# Exploring a nanobody interface with a GLPGLI family protein

The target, a GLPGLI family protein from Sphingobacterium: MKKILLSFSFCIYALLCVAQNQYKITYKGTLLSSSLNARLEQEVNDPVFLQGYKDLIEGFEVQYALYVDVSKGRSILLEQKEIGLDGPPPFKHLFSFYDQAGNLYFEDLFRGKQFKVRDSPAVLQWDVKQEIMKVGNFNCRKAVLKNDPFNTVVWFCEDYPISFGPYIGAKLPGLAVLLENDYYVIKIDKITKEAFSKNIENQMNAAQKKTGISYAKYREQVAPLLKKMKTENIID

The starting binder, a nanobody: QLQLVESGGGLVQAGGSLRLSCTASGSPKIWGWFRQGPGKEREFVAVIEWEIPSTYYVDSVKGRFTISRDNAKNTLYLQMNSLKSEDTAVYYCAAVDQSKPNKAYWGKGTRVTVSS

This is the structural model for those sequences.
């Protein structure tokens, strides 16, 4: 029994050491979430204007690449391309870095203002639900971010035991596939096993040194802006 | 009640340029240009948000049209370059009013004709 347990532990440890896994996972970010769509339909009663506005904002897309180093327990999200805007969007995730050992860092654009945030990953408190849904080819489970003024939901895939995702979609027991809230959507596009360039490795190392405000302070600064949007209608 | 007045339409040869203007009598929140071509439905061409300088364009005009605003004159512009015959339409200024955001207001339109 002890001999079997030691062999099993050695096999698990050896798999982690041999399973050097570097991934490039692409995502698409868009603005027309299901809750925004519902609010627009409730609040704008001119159907030509409403449909035209939806059509235009659906033309906006940010393409992201998440580079995941499973053996080092870290990831970096980088913008690849932006389509559809000739100015700053209302919301955009500019950059994120996640390190399971103790670093959460992200840069956000919210209503024309940039935020740089650094904190412990422990600030991400997920309520993992029993709900399951198929997202593309992924069998996903729902998680709800606790105490989140954006009302963020992540659908994650346990078949990929990679506790990573775009932006704040990390520290879940699987790969984040779909992140959605009242303001934006980030959806997985493609997963590729791919060794990192030196440039990516250097950016991860630099990101460990970046500074920012706490997650709590970020929420304090964002919360009044979100209240203003809800009281002034969601079109602006 | 928000009122919108367009100007700047006309006849232009393909490859040419026009600049449309729209003056508002109120405080628009979302402000933009629609167009309606012969036998076609009205489509959004370009929009600018009042508080955040975010602009959106329909794919067929990206890189050729530029929307801008002058807050002091309460005026919206559409600079149209490299015009094509398919740009022939009546162009409408449209906005959602700050005081009544559930209602859109429309100008009477200005005609743009692009000859080949």
């Amino acid at each position: 029994m002890k001999k079997i347990l030691l062999s099993f532990s050695f096999c698990i440890y050896a798999l982690l050491c041999v399973a050097q896994n570097q991934y490039k996972i692409t995502y698409k970010g868009t603005l027309l979430s299901s809750s925004l769509n519902a609010r627009l339909e409730q609040e704008v009663n001119d159907p030509v204007f409403l449909q035209g506005y939806k059509d235009l904002i659906e033309g906006f897309e940010v393409q992201y690449a998440l580079y995941v180093d499973v053996s080092k327990g870290r990831s970096i999200l980088l913008e690849q391309k932006e389509i559809g805007l000739d100015g700053p969007p209302p919301f955009k995730h500019l950059f994120s870095f996640y390190d399971q050992a103790g670093n959460l860092y992200f840069e956000d654009l919210f209503r024309g203002k940039q935020f740089k945030v650094r904190d412990s990953p422990a600030v991400l408190q997920w309520d993992v639900k029993q709900e399951i849904m198929k997202v593309g080819n992924f069998n996903c489970r729902k998680a709800v971010l606790k105490n989140d003024p954006f009302n963020t939901v992540v659908w994650f895939c346990e078949d990929y035991p990679i506790s990573f995702g775009p932006y704040i979609g990390a520290k879940l027991p699987g790969l984040a596939v779909l992140l959605e809230n009242d303001y934006y959507v980030i959806k997985i596009d493609k997963i590729t096993k791919e060794a990192f360039s030196k440039n990516i490795e250097n950016q991860m190392n630099a990101a460990q040194k970046k500074t920012g405000i706490s997650y709590a302070k970020y929420r304090e600064q964002v919360a009044p802006l979100l209240k203003k949007m809800k009281t002034e209608n969601i079109i602006d | 009640q928000l009122q919108l007045v367009e100007s700047g339409g006309g006849l232009v040869q393909a490859g040419g340029s026009l600049r449309l203007s729209c003056t508002a009598s109120g405080s628009p929140k979302i402000w933009g240009w629609f167009r309606q071509g012969p036998g076609k439905e009205r489509e959004f061409v370009a929009v600018i948000e009042w508080e955040i300088p975010s602009t959106y364009y329909v794919d067929s005009v990206k890189g050729r049209f530029t929307i801008s605003r002058d807050n002091a004159k309460n005026t919206l512009y559409l600079q149209m370059n490299s015009l094509k015959s398919e740009d022939t339409a009546v162009y409408y200024c449209a906005a959602v009013d700050q005081s009544k955001p559930n209602k859109a207001y429309w100008g009477k339109g200005t005609r743009v004709t692009v000859s080949s």

The starting site centres on a helical, largely hydrophobic patch of the target: Val48, Phe49, Tyr53, Leu56 and Ile57. Loops bearing charged residues surround it. Numbering is sequential along each chain, with no antibody scheme.

The structures and binding effects described here may be plausible, but all are computed rather than measured. Each step edits the current lead, the best design so far, and is compared with it.

## 1. What does Ile30Ala do?

Binder Ile30 rests against target Phe49, Tyr53 and Ile235.

Prediction: The variant comes out behind, with no reliable pose. Alanine is probably too short to cover this hydrophobic surface.

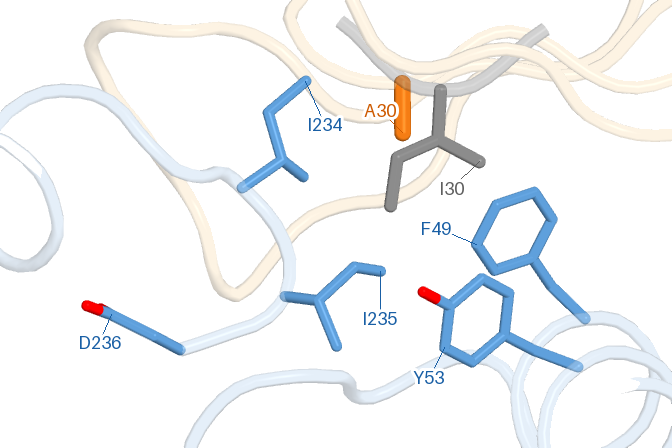
Ile30Ala near target Phe49, Tyr53 and Ile235, with the old side chain gray, the new one orange and target residues blue. The close-ups each come from a single predicted structure, whose polar contacts are dashed; a bond that most other predictions lack is treated as absent in the text.

## 2. How do Glu49Asp and Ile52Leu fare?

Binder Glu49 hydrogen-bonds to target Tyr53, while binder Ile52 only grazes target Pro90 and Arg111.

Prediction: The pair comes out far ahead and becomes the current lead. In a shifted pose, Asp49 keeps the hydrogen bond and adds a salt bridge to target Arg39, while Leu52 meets target Tyr183. The shorter acid and differently branched hydrophobe may fit better, though their contributions cannot be separated.

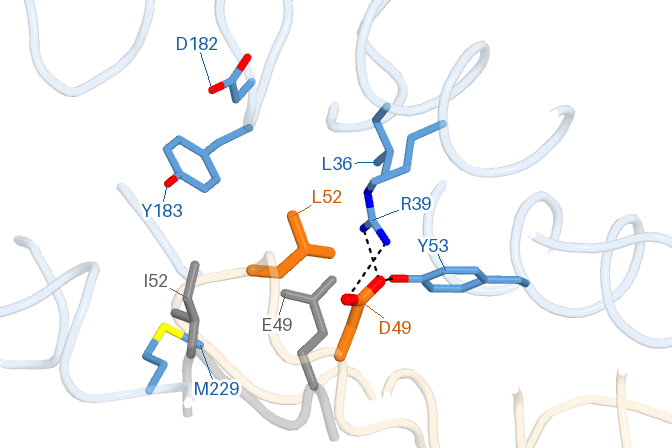
Glu49Asp and Ile52Leu near target Arg39, Tyr53 and Tyr183, with the old binder overlaid on the new pose.

## 3. What about Lys29Leu with Lys103Asp?

Binder Lys29 forms a salt bridge with target Glu43, close to the like-charged target Arg39. Binder Lys103 just brushes the same glutamate.

Prediction: These edits are expected to weaken binding greatly. The pose moves, Leu29 finds no lasting contact, and Asp103 hardly reaches target Asn45. Binder Asp49 also loses its salt bridge, so lost charge pairing is a likely cause.

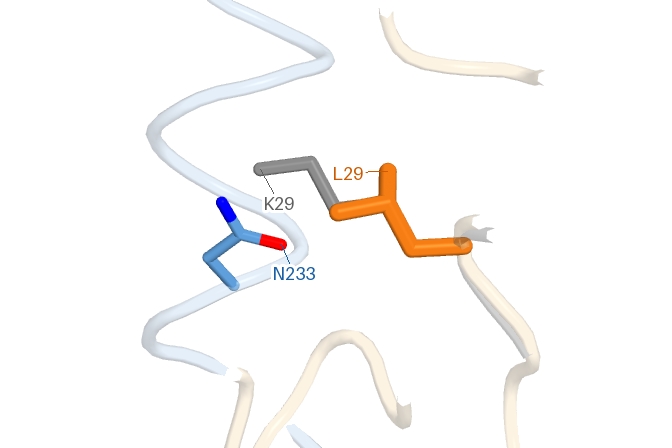
Lys29Leu near target Asn233, with the old binder overlaid on the new pose.

## 4. What happens with Thr55Ile and Asn102Gly?

Binder Thr55 skims target Ile234. Binder Asn102 makes backbone hydrogen bonds with target Glu43 and Asn45.

Prediction: The variant finishes about level, so the current lead stays. Ile55 contacts target Ile234 and Asp236, while Gly102 keeps only the bond to Glu43. A gain and a loss may cancel.

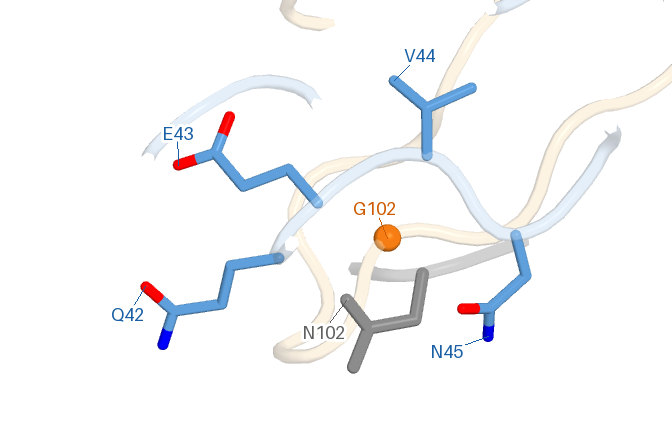
Asn102Gly beside target Glu43, Val44 and Asn45.

## 5. How does Asn102Val compare?

Besides its backbone bonds, binder Asn102 leans on target Glu43.

Prediction: Valine comes out behind. It keeps those contacts and reaches target Ile234, but the pose shifts and binder Lys29 and Asp49 lose their salt bridges. The added packing apparently cannot compensate.

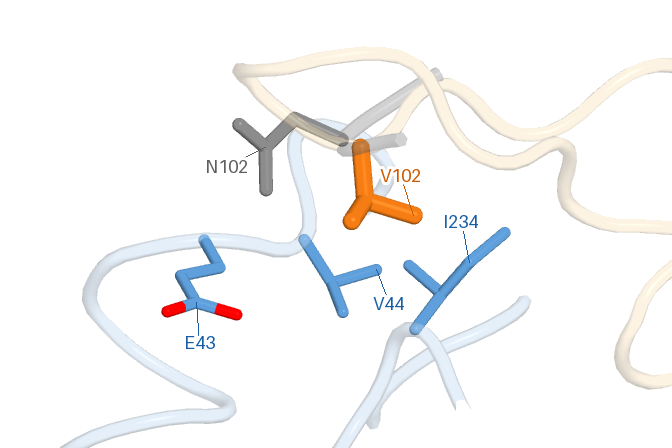
Asn102Val near target Glu43 and Ile234, with the old binder overlaid on the new pose.

## 6. What does Lys29Leu do alone?

Binder Lys29, the partner of target Glu43, now changes while binder Lys103 stays.

Prediction: The edit is predicted to weaken binding. Leu29 again has no stable contact, and binder Asp49 loses its bridge to target Arg39. Lysine's charge pairing seems worthwhile, and the larger drop in step 3 suggests that Lys103Asp adds a cost there.

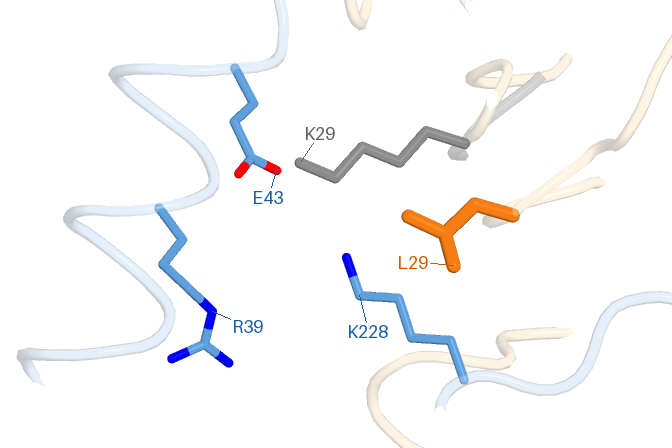
Lys29Leu with target Arg39, Glu43 and Lys228.

## 7. Where do Pro53Ile and Asn102Gly land?

Binder Pro53 nestles among target Phe91, Phe110, Arg111, Tyr183 and Met229. Binder Asn102 lies against target Glu43.

Prediction: They land behind the current lead. The pose changes, and of proline's partners Ile53 retains only Arg111 and Met229, while Gly102 keeps its backbone bonds. Losing proline's compact ring may be responsible, but neither edit is tested alone.

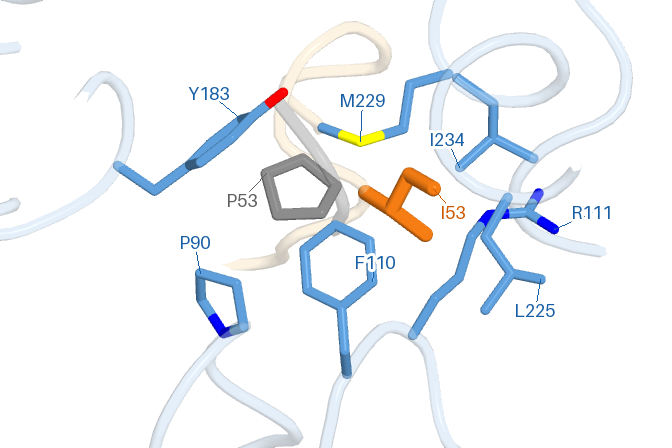
Pro53Ile among target Phe110, Arg111, Tyr183 and Met229.

## 8. What follows from Lys29Leu with Pro53Gly?

Binder Lys29 pairs with target Glu43, and binder Pro53 fills the site around target Tyr183.

Prediction: Weaker binding is expected. The binder repositions, leaving Leu29 and Gly53 in only glancing contact with target Ile234 and Asp86, respectively. Both the missing charge and a looser loop could contribute.

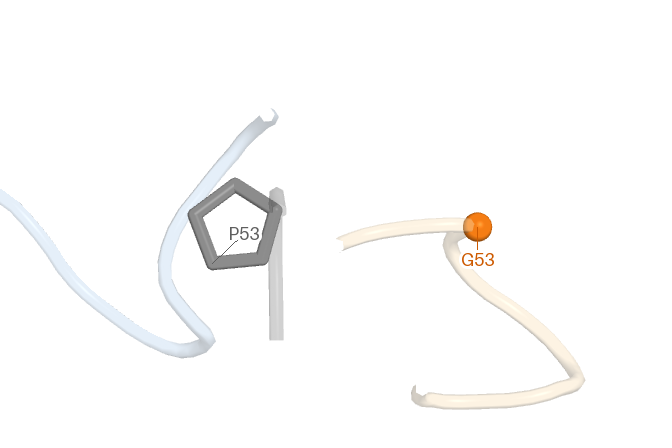
Pro53Gly, with the old binder overlaid on the new pose and no target residue near enough to draw.

## 9. How do Ser54Arg and Pro101Leu perform?

Binder Ser54 sits against target Pro90, and binder Pro101 lightly touches target Glu43.

Prediction: This pair comes out far behind. Arg54 contacts target Pro89 and Pro90, while Leu101 scarcely meets target Asn45. The pose shifts and binder Asp49 loses its salt bridge, perhaps through added bulk or altered loop shape.

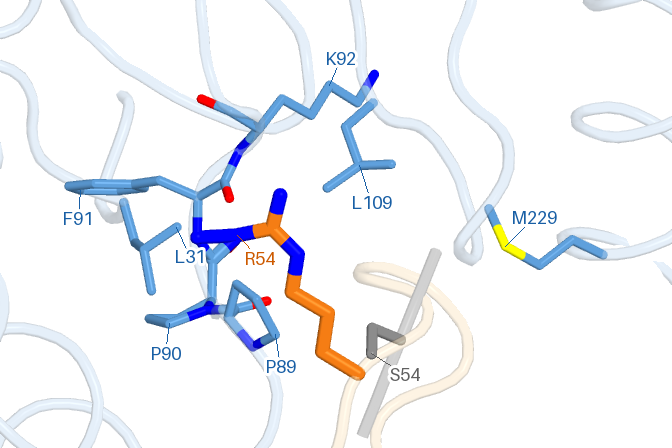
Ser54Arg near target Pro89, Pro90 and Phe91.

## 10. What is the effect of Pro53Glu with Val96Met?

Binder Pro53 has mostly hydrophobic partners, and binder Val96 touches target Val44 and Phe49.

Prediction: The edits are predicted to weaken binding sharply, and no dependable pose emerges. Burying an acid or crowding the helical patch could each be costly, but there are no contacts to confirm either idea.

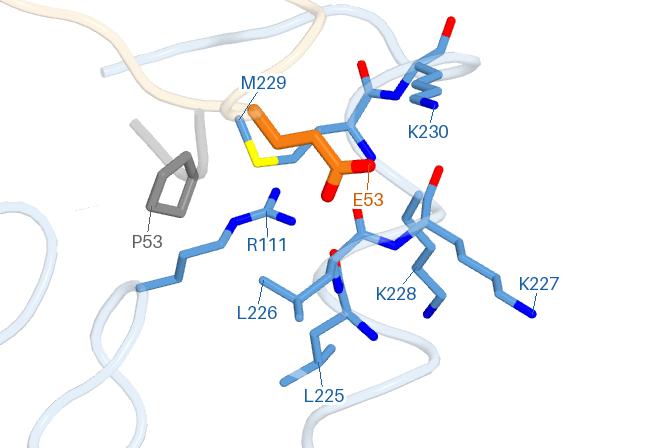
Pro53Glu, overlaid on the earlier pose, near target Arg111, Leu226 and Met229.

## 11. What do Ile30Tyr and Tyr56Phe change?

Binder Ile30 covers target Phe49 and Tyr53. Binder Tyr56 contacts target Leu31, Leu56, Ile57 and Pro90.

Prediction: The variant comes out behind. Tyr30 adds target Leu40 and a hydrogen bond to target Glu43, while Phe56 trades target Leu56 and Pro90 for Leu85. Binder Asp49 loses its salt bridge, which may outweigh the gains.

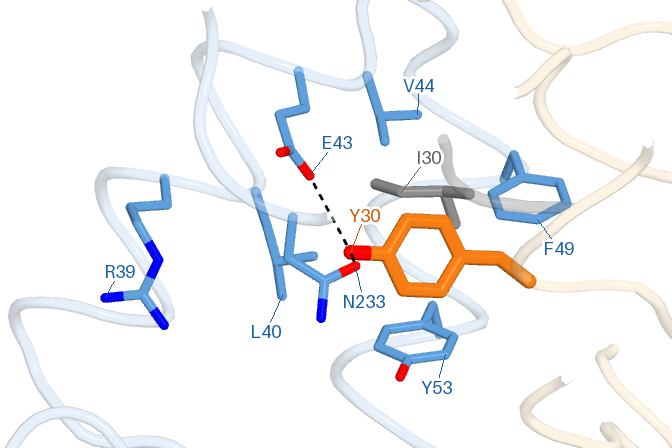
Ile30Tyr among target Leu40, Glu43, Phe49 and Tyr53.

## 12. How does Ala104Val fare?

Binder Ala104 lies against target Asp46 and Phe49.

Prediction: Valine is expected to weaken binding. It keeps both neighbours, but the pose moves, binder Phe44 leaves target Phe49, and binder Lys29 loses its salt bridge. There may be little room for a branched side chain.

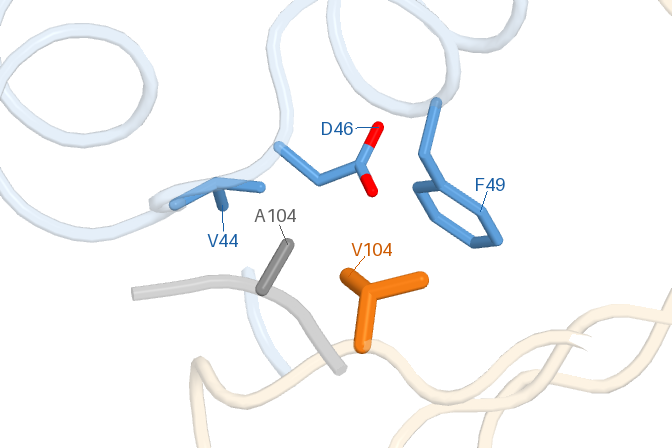
Ala104Val beside target Val44, Asp46 and Phe49.

## 13. What happens with Glu51Arg?

Binder Glu51 touches target Arg39 and forms a salt bridge with target Lys230.

Prediction: The charge reversal comes out far behind. In a shifted pose, Arg51 meets target Leu36 and pairs with target Glu43, but also approaches target Arg39, which loses its bridge to binder Asp49. Repulsion between the arginines is a plausible cause.

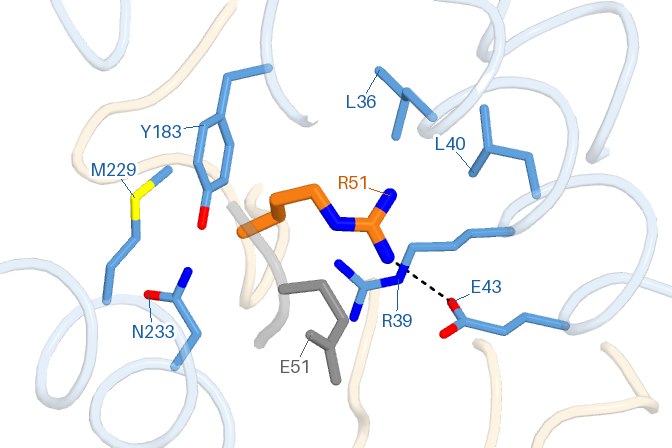
Glu51Arg near target Leu36, Arg39 and Glu43.

## 14. What about Leu52Tyr with Ala94Trp?

Binder Leu52 contacts target Tyr183, and binder Ala94 contacts target Phe49.

Prediction: Much weaker binding is expected, and the pose is uncertain. Both edits add bulk at existing contacts, so crowding is possible, though neither can be singled out.

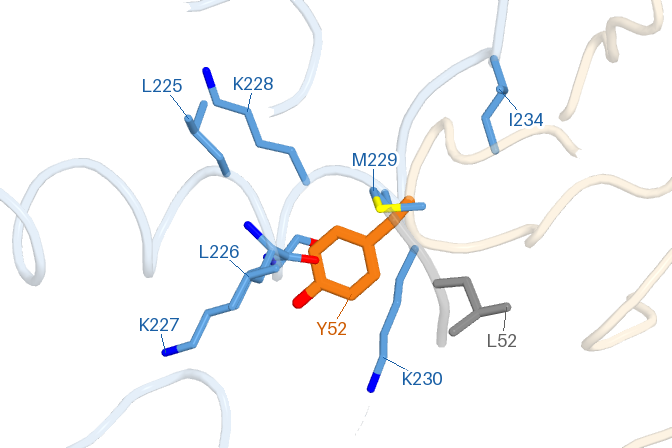
Leu52Tyr, overlaid on the earlier pose, near target Leu226, Met229 and Ile234.

## 15. Where do Trp50Phe and Glu51Gly land?

Binder Trp50 rests on target Lys230. Binder Glu51 pairs with that lysine and touches target Arg39.

Prediction: They come out ahead, and both join the current lead. Phe50 meets target Ile234, while Gly51 only grazes Arg39. Binder Leu52 gains contact with target Asp182 and a backbone hydrogen bond to target Tyr183. A smaller ring and more flexible backbone may together let the loop settle.

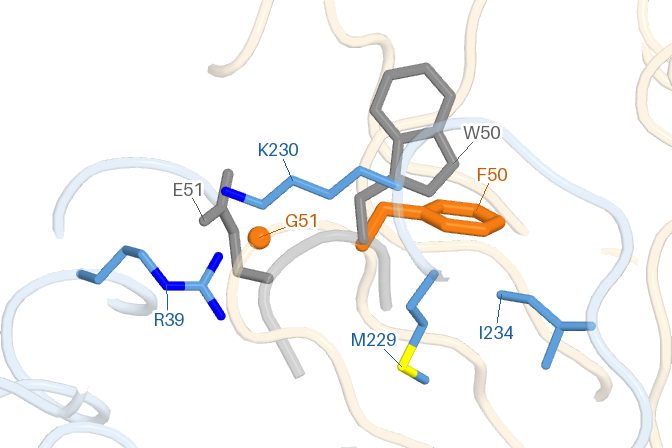
Trp50Phe and Glu51Gly near target Arg39, Lys230 and Ile234.

## 16. What does Thr55Ile do alone?

In the current lead, binder Thr55 hydrogen-bonds to target Asp236.

Prediction: The edit is predicted to strengthen binding and is kept. Ile55 lies against target Met229 and Asp236, and binder Thr66 also reaches that aspartate. Packing seems to repay the lost hydrogen bond. The level result in step 4 could reflect either Asn102Gly or the earlier loop sequence.

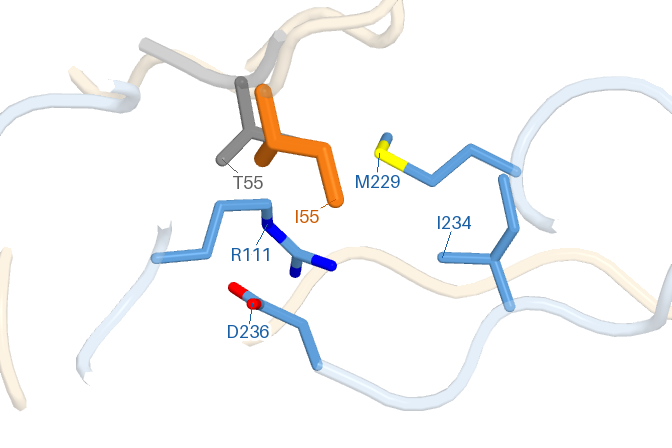
Thr55Ile near target Met229, Ile234 and Asp236.

## 17. How do Ile30Lys and Leu52Lys compare?

Binder Ile30 touches target Phe49 and Tyr53. Binder Leu52 contacts target Leu36, Asp182 and Tyr183.

Prediction: The lysines come out far behind. Lys30 keeps its aromatic neighbours and pairs with target Glu43, while Lys52 loses the backbone bond to target Tyr183. Both sit near target Arg39, so repulsion and partial burial of charge probably contribute.

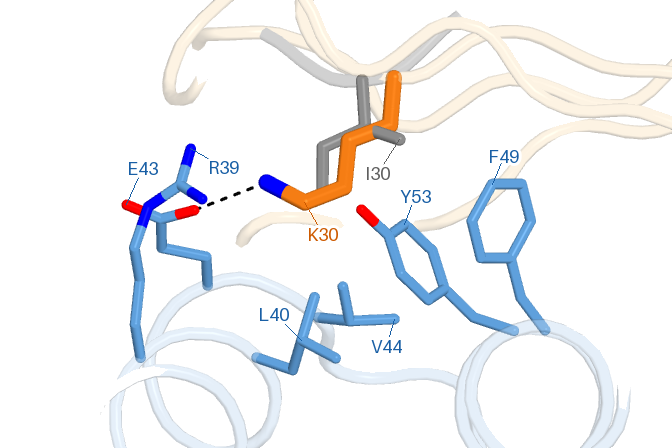
Ile30Lys among target Arg39, Glu43, Phe49 and Tyr53.

## What this target wants

The best design carries Glu49Asp, Trp50Phe, Glu51Gly, Ile52Leu and Thr55Ile, and comes out far ahead of the start in the prediction, with a confidently modelled interface.

Its sequence: QLQLVESGGGLVQAGGSLRLSCTASGSPKIWGWFRQGPGKEREFVAVIDFGLPSIYYVDSVKGRFTISRDNAKNTLYLQMNSLKSEDTAVYYCAAVDQSKPNKAYWGKGTRVTVSS

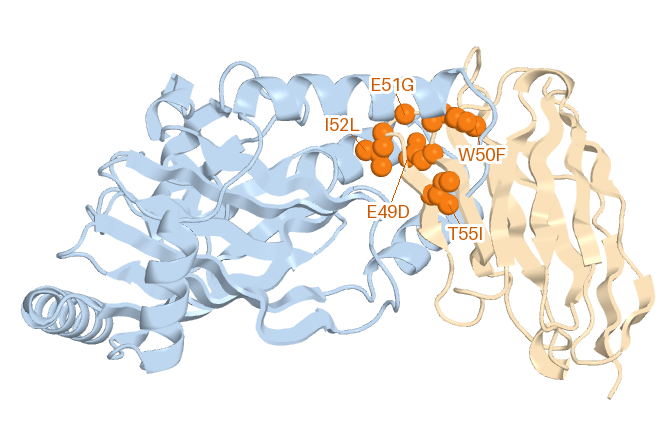
The final complex, with the target pale blue, the binder pale orange and side chains that differ from the start as orange spheres.

The predictions favor hydrophobic cover over target Phe49, Tyr53 and their neighbours, supplied by binder Ile30, Phe34, Phe44, Tyr56, Val96 and Trp106, with small alanines at 94 and 104. Beside that patch, they favor binder Lys29 paired with target Glu43, and binder Asp49 with target Arg39.

In the binder's loop from 50 to 55, the favored combination has phenylalanine at 50, glycine at 51, leucine at 52, proline at 53, serine at 54 and isoleucine at 55, fitted against target Pro90, Tyr183, Met229 and Ile234. Several of these preferences rest on paired edits.

The predictions argue against new positive charge near target Arg39, extra bulk against target Phe49, shrinking binder Ile30 and replacing binder Pro53. They also disfavor extra contacts that come at the expense of the salt bridges made by binder Lys29 and Asp49.